Interviewer: The target is a FAS1 domain-containing protein, possibly just one domain of it, and the binder is a 64-residue minibinder.

Target sequence: MTYVGPFTQATLMYEPDEASPKGEVATPGTILDYVAKNLPHFLPIIKKAGQLPFYNATERRYTLFVPKRLPPDFPMLDPNTAIRILKMSTVPGVITTGMLSNNQIVYPLDHPKNNLGITKYNDGEIRVRDHTLIEGDIMCKNGIIHLLDGVLWPTY

Starting design: DEEEEIDEELLEMYKEEVRNSDKFNAKQLLEHVEEGAIYGEEPKVYAVIYKEIKKLIKELFGIQ

Predicted starting complex, target first:
Amino acid sequence: MTYVGPFTQATLMYEPDEASPKGEVATPGTILDYVAKNLPHFLPIIKKAGQLPFYNATERRYTLFVPKRLPPDFPMLDPNTAIRILKMSTVPGVITTGMLSNNQIVYPLDHPKNNLGITKYNDGEIRVRDHTLIEGDIMCKNGIIHLLDGVLWPTY
Amino acid sequence: DEEEEIDEELLEMYKEEVRNSDKFNAKQLLEHVEEGAIYGEEPKVYAVIYKEIKKLIKELFGIQ
């Protein structure tokens, strides 16, 4: 049985077999550049999904909620699962931590039922779903990165 | 227009999501739908959804 992607998100990411150009080189200052230099454990997920060009492109801006590190036993992913993680982690537009309020909902590229509930505490701590935002507002040419303490998995 | 590609079930799902939203969440949902209308696999379907939920957002939350 082929993994049939869940709800086809509104946004077409690159098809896995079409989007893995050999030798994609991160453009300085892009999200891909940051991930390649600072999140080497997450870069393979982008590669598995064939989405290096997506995070290297500068014609659109995105907010990326990504784990700073992966758990030691993080599973080997198939391409469609890798895409689902990326779709859960990627939001259209630039959302800074200052724009977030308690009880807000953010809609990533996945199905809208797979939304990201925001909790913002009086001391300024922010949680995205059940994960704490460790470091936010990492500005890139094509968006903004927020580092979480865990992986955003699709629920539906 | 009757010739549009309308996914009635999907449209109603998005409308219900808007009805259960506040102004900020509804705006984020609209951006999600707009992304699909421009870069998605079914841009004509999402273009209809975009127009309908933008109208609904204006009705529910106004311009204030």
């Amino acid at each position: 049985m082929t993994y049939v992607g869940p709800f086809t998100q509104a946004t077409l990411m690159y098809e896995p077999d079409e989007a893995s150009p050999k030798g994609e080189v991160a453009t300085p200052g892009t999200i891909l550049d940051y991930v390649a230099k600072n999140l080497p454990h997450f870069l393979p997920i982008i590669k598995k999904a064939g989405q290096l060009p997506f995070y290297n492109a500068t014609e659109r801006r995105y907010t990326l909620f990504v784990p700073k590190r992966l758990p030691p036993d993080f599973p080997m992913l198939d391409p469609n699962t890798a895409i689902r993680i990326l779709k859960m982690s990627t939001v259209p537009g630039v959302i800074t931590t200052g724009m977030l309020s308690n009880n807000q909902i953010v809609y990533p590229l996945d199905h809208p039922k797979n939304n990201l509930g925001i909790t913002k505490y009086n001391d300024g701590e922010i949680r995205v779903r059940d994960h704490t935002l460790i470091e936010g507002d990492i500005m890139c040419k094509n968006g903004i990165i927020h580092l979480l303490d865990g992986v955003l998995w699709p629920t539906y | 227009d009757e010739e549009e590609e309308i996914d009635e079930e999907l449209l109603e799902m998005y409308k219900e999501e808007v009805r259960n939203s506040d102004k900020f969440n509804a705006k984020q949902l609209l951006e999600h739908v707009e992304e699909g209308a421009i870069y998605g696999e079914e841009p004509k379907v999402y273009a209809v959804i975009y127009k309908e939920i933008k109208k609904l957002i204006k009705e529910l939350f106004g311009i204030q």

How does this design sit on the target?

Designer: Every structure and outcome here is computed, and none has been tested by experiment. In the binder's first helix, M13 and Y14 lie against target P112, and E17 hydrogen-bonds to target Y107. The second helix runs from F24 and N25, beside target Q104 and I105, past L29 and H32 on target Y107, to E35 at target R60 and Y62. Binder Y39 and G40 then pair their backbones with target L12 and A10.

Interviewer: Each round edits the incumbent, the best design so far. What does Y39F do?

Designer: It ranks lower. Binder Y39 rests against target R60 besides making its backbone bond, whereas the phenylalanine version cannot be placed reliably. Only a hydroxyl is removed, so that polar tip may matter, though no specific contact shows why.

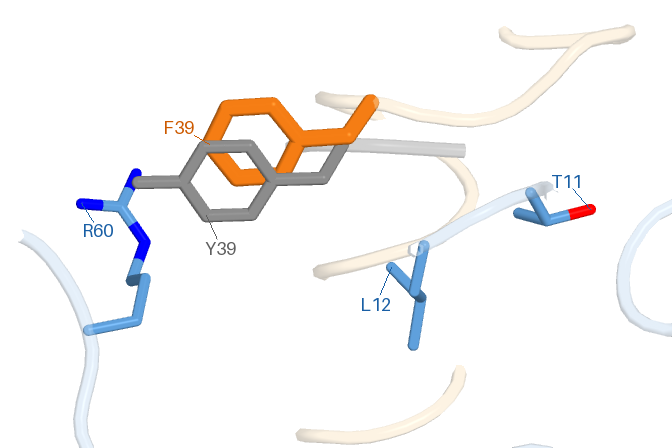
Y39F near target T11, L12 and R60, with the old side chain in gray, the new one in orange and target residues in blue. These views use one predicted model apiece and draw its polar contacts as dashes; the discussion ignores those that don't recur across predictions.

Interviewer: What about E41L, in the loop after the second helix?

Designer: That edit is predicted to be deleterious. Binder E41 touches target L12 and sits near the like charge of target E15. Leucine would remove any repulsion and offer a hydrophobic partner, yet the complex has no dependable pose.

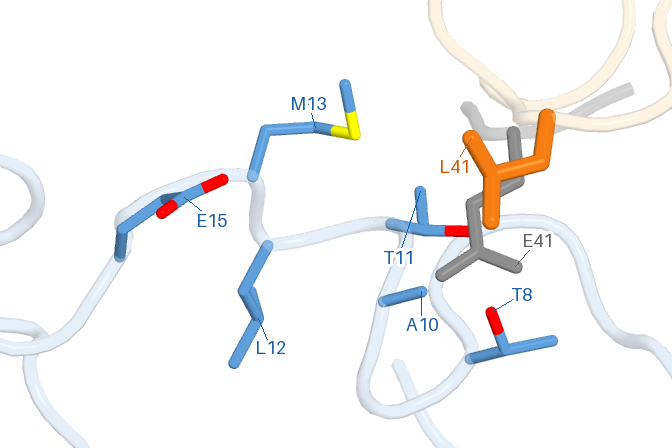
E41L beside target A10, L12 and E15.

Interviewer: And E41S at the same position?

Designer: The modelled interaction gets weaker, again with an uncertain placement. Serine is small and polar, but it too gives up the glutamate that lies against target L12. Removing the charge near target E15 is apparently not enough to help.

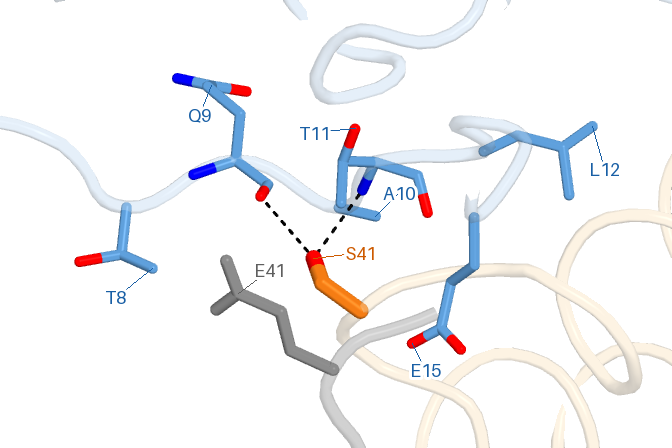
E41S with target T11, L12 and E15.

Interviewer: How does Q28S, in the second helix, fare?

Designer: It ranks higher and becomes the incumbent. The glutamine only grazes target I95, I105 and Y107, while serine hydrogen-bonds to the backbone of Y107. The binder shifts, bringing its F24 onto target V106 and its H32 onto target P6, while its M13 leaves target H111. A short polar side chain plausibly lets the helix settle against the target's backbone.

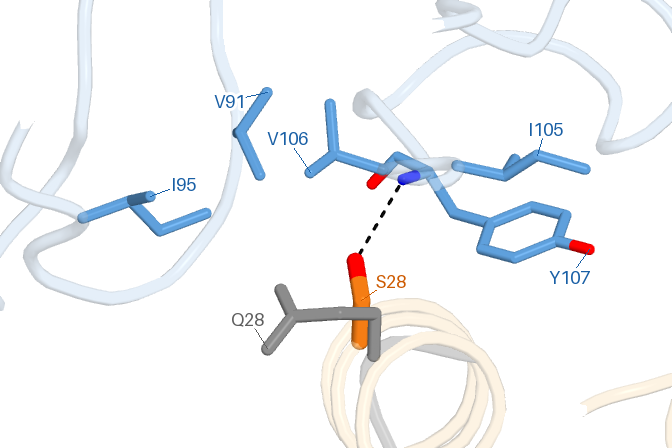
Q28S among target I95, I105, V106 and Y107.

Interviewer: What happens with H32G?

Designer: The modelled interaction gets much weaker. Binder H32 leans on target P6 and Y107 and hydrogen-bonds to the backbone of target P108. Glycine has no side chain to offer and tends to loosen helices, either of which could explain why no convincing pose remains.

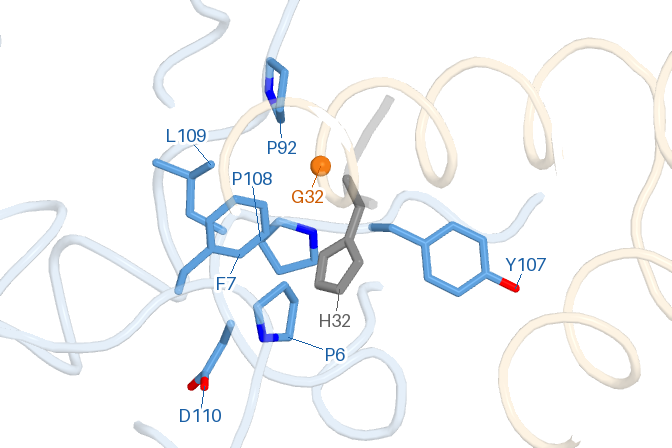
H32G near target P6, Y107 and P108.

Interviewer: Over in the first helix, what does Y14L do?

Designer: This variant ranks lower. Leucine sits against target P112 just as tyrosine does, and binder M13 even picks up target H111 and K113. The contacts don't account for the drop.

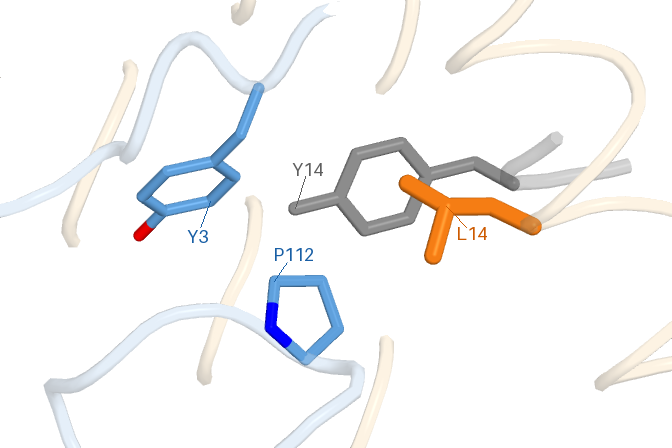
Y14L with target Y3 and P112.

Interviewer: What comes of S28L and Y39E together?

Designer: The pair is predicted to be strongly deleterious, and the binder's position becomes uncertain. Leucine lacks the hydroxyl that binder S28 can offer the backbone of target Y107, and glutamate removes the ring resting on target R60. Neither is tested alone, so the loss can't be assigned to either.

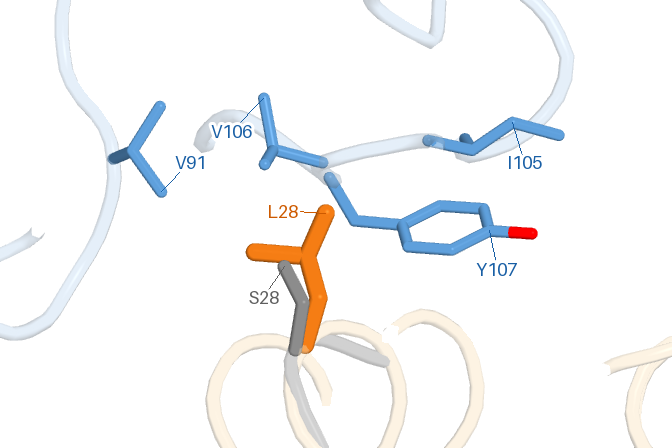
S28L near target I105, V106 and Y107, with the variant laid onto the earlier design's pose.

Interviewer: And the charge reversal E35R?

Designer: It ranks far lower. Binder E35 forms a salt bridge with target R60, hydrogen-bonds to target Y62 and touches target L109. No reliable pose emerges with arginine, probably because it brings a bulky positive group up to R60 and cannot accept a hydrogen bond from Y62.

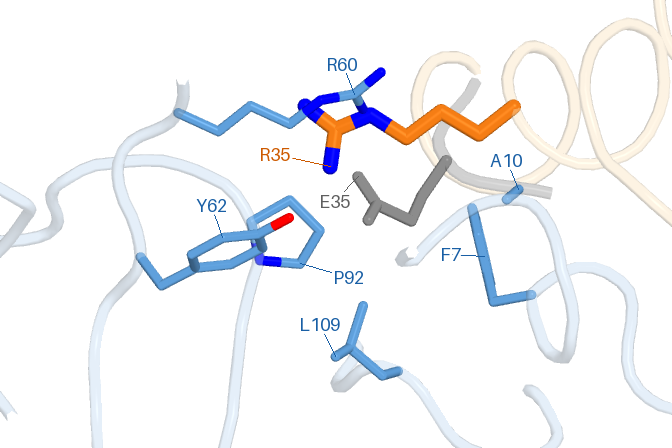
E35R beside target R60, Y62 and L109.

Interviewer: What about Y14L combined with N25S?

Designer: The modelled interaction gets much stronger, and both edits enter the incumbent. Binder L14 still meets target P112, and S25, like the asparagine, touches target I105 and hydrogen-bonds to its backbone. Elsewhere, binder M13 gains target K113, F24 gains target L100, and H32 trades target P6 for P112. Binder E17 no longer presses against target Y107.

Since Y14L alone ranks lower on the same background, N25S seems to make the difference, either by itself or in concert with L14. The shorter serine may let the helix fit more snugly while keeping the bond.

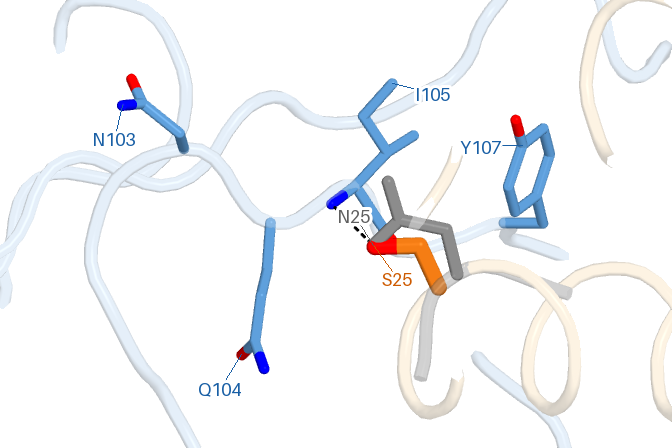
N25S with target Q104, I105 and Y107.

Interviewer: How do F24A and K27R do as a pair?

Designer: Together they rank lower. Binder F24 covers a largely hydrophobic patch formed by target I95, M99, L100, Q104 and V106, of which alanine reaches only Q104. Neither lysine nor arginine at binder position 27 holds a lasting contact. Losing the ring is the likelier cause, although the edits aren't tested separately.

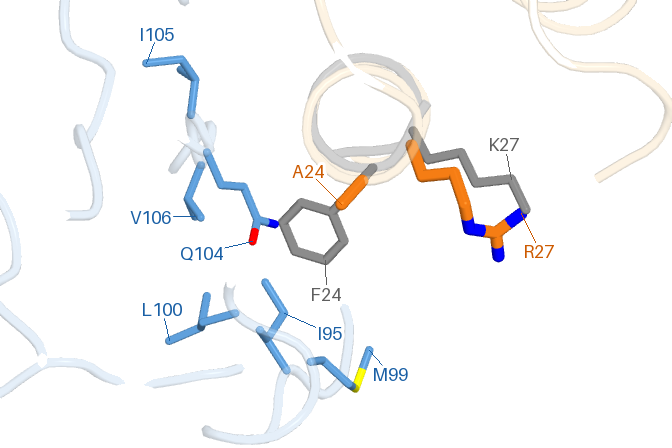
F24A and K27R, shown with target I95, M99, L100, Q104 and V106.

Interviewer: Back at binder position 35, what does E35Q do?

Designer: It is predicted to be neutral, so the incumbent keeps glutamate. Glutamine loses the salt bridge to target R60 but retains the hydrogen bond to target Y62 and the packing against target Y62, P92 and L109. That suggests shape and hydrogen bonding matter more than negative charge, and that arginine's problem goes beyond losing the bridge.

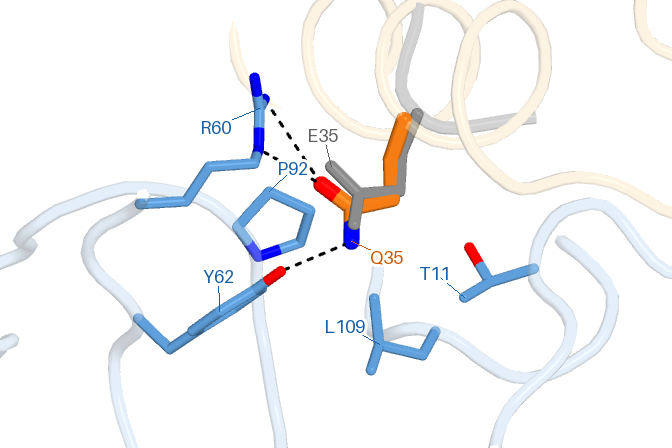
E35Q among target R60, Y62, P92 and L109.

Interviewer: And L29K, in the second helix?

Designer: The modelled interaction gets far weaker. Binder L29 lies against the ring of target Y107, and with lysine there the binder finds no settled position. A flexible, charged side chain is presumably a poor replacement for that hydrophobic contact.

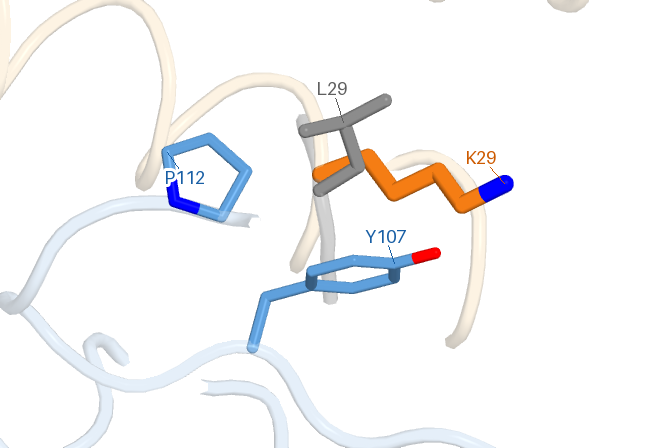
L29K near target Y107 and P112.

Interviewer: What does G36P bring?

Designer: A lower rank. Binder G36 only brushes target A10 and T11. Proline reaches target R60, but the pose moves and binder Y39 loses R60, while binder A37 and I38 find target F54 and L109, respectively. Proline may distort this part of the helix, at a cost the new contacts don't repay.

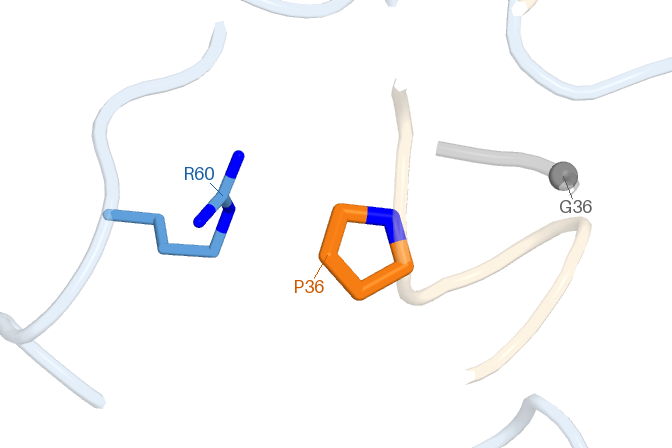
G36P beside target R60, with the old binder laid onto the new pose.

Interviewer: Returning to the loop, how about E41F?

Designer: It is predicted to be deleterious. In this incumbent, binder E41 just skims target T2, T8, Q9 and A10, and phenylalanine likewise only skims target G5, Q9 and A10. The ring seems to find nowhere to bury itself, though such faint contacts explain little.

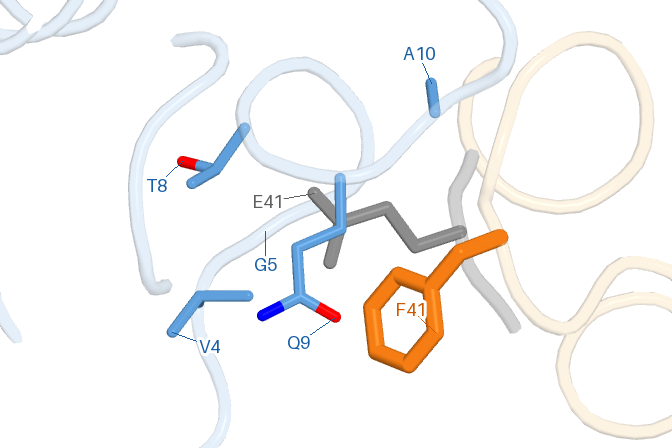
E41F near target G5, T8, Q9 and A10.

Interviewer: And E41L, this time on the current incumbent?

Designer: That ranks far lower. The glutamate's light touch on the target's N-terminal stretch disappears, leucine has no consistent partner, and the pose shifts. Since serine also ranks lower on the starting design, hydrophobicity is unlikely to be the whole story. Glutamate may help shape the binder's loop, but the contacts leave that open.

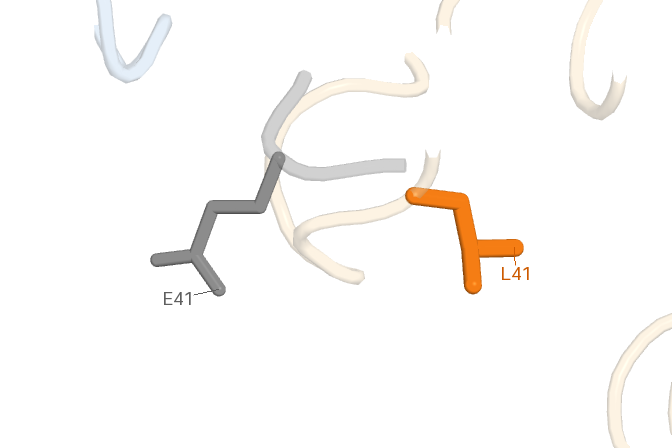
E41L, with the old binder laid onto the new pose and no target residue close enough to be drawn.

Interviewer: What does H32N do?

Designer: The modelled interaction gets stronger, and the edit is kept. Asparagine preserves histidine's contacts with target Y107 and P112 and its hydrogen bond to the backbone of target P108, then adds a bond to the backbone of target D110. Binder E31 also comes to rest on target P92. A compact amide appears to suit this target loop, reaching backbone groups with a side chain that glycine lacks.

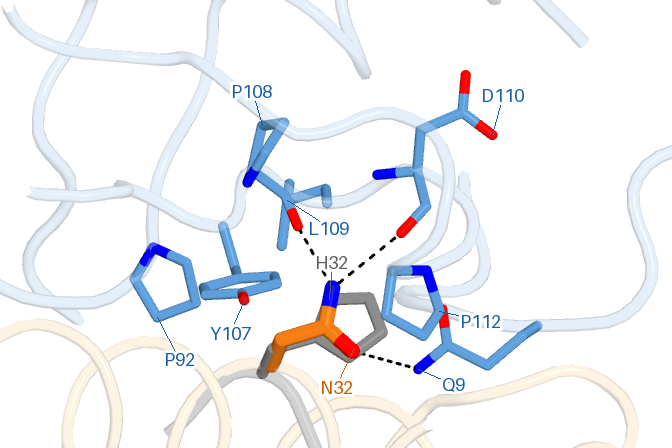
H32N among target Y107, P108, D110 and P112.

Interviewer: Which design comes out best overall?

Designer: The one carrying Y14L, N25S, Q28S and H32N. It ranks far higher than the start, and its interface is predicted with confidence.

Final design: DEEEEIDEELLEMLKEEVRNSDKFSAKSLLENVEEGAIYGEEPKVYAVIYKEIKKLIKELFGIQ

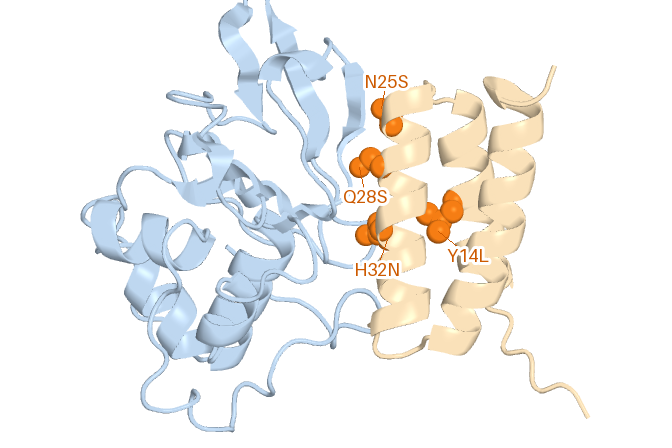
The whole final complex, with the target in pale blue, the binder in pale orange and the side chains that differ from the start as orange spheres.

Interviewer: So what does this target want from a binder?

Designer: The predictions favor a helix whose compact polar side chains hydrogen-bond to the target's backbone: binder S25 to target I105, S28 to target Y107, and N32 to target P108 and D110. They favor hydrophobic support alongside, with binder L29 on target Y107 and probably a large ring at position 24 over target I95, M99, L100 and V106. Binder L14 on target P112 is supported only in company with S25. At binder position 35, glutamate or glutamine serves target Y62 about equally well, and Y39 and E41 fare better than every replacement tried.

The binder edits to avoid, on these predictions, are lysine at 29, glycine at 32, arginine at 35, proline at 36, and leucine, phenylalanine or serine at 41.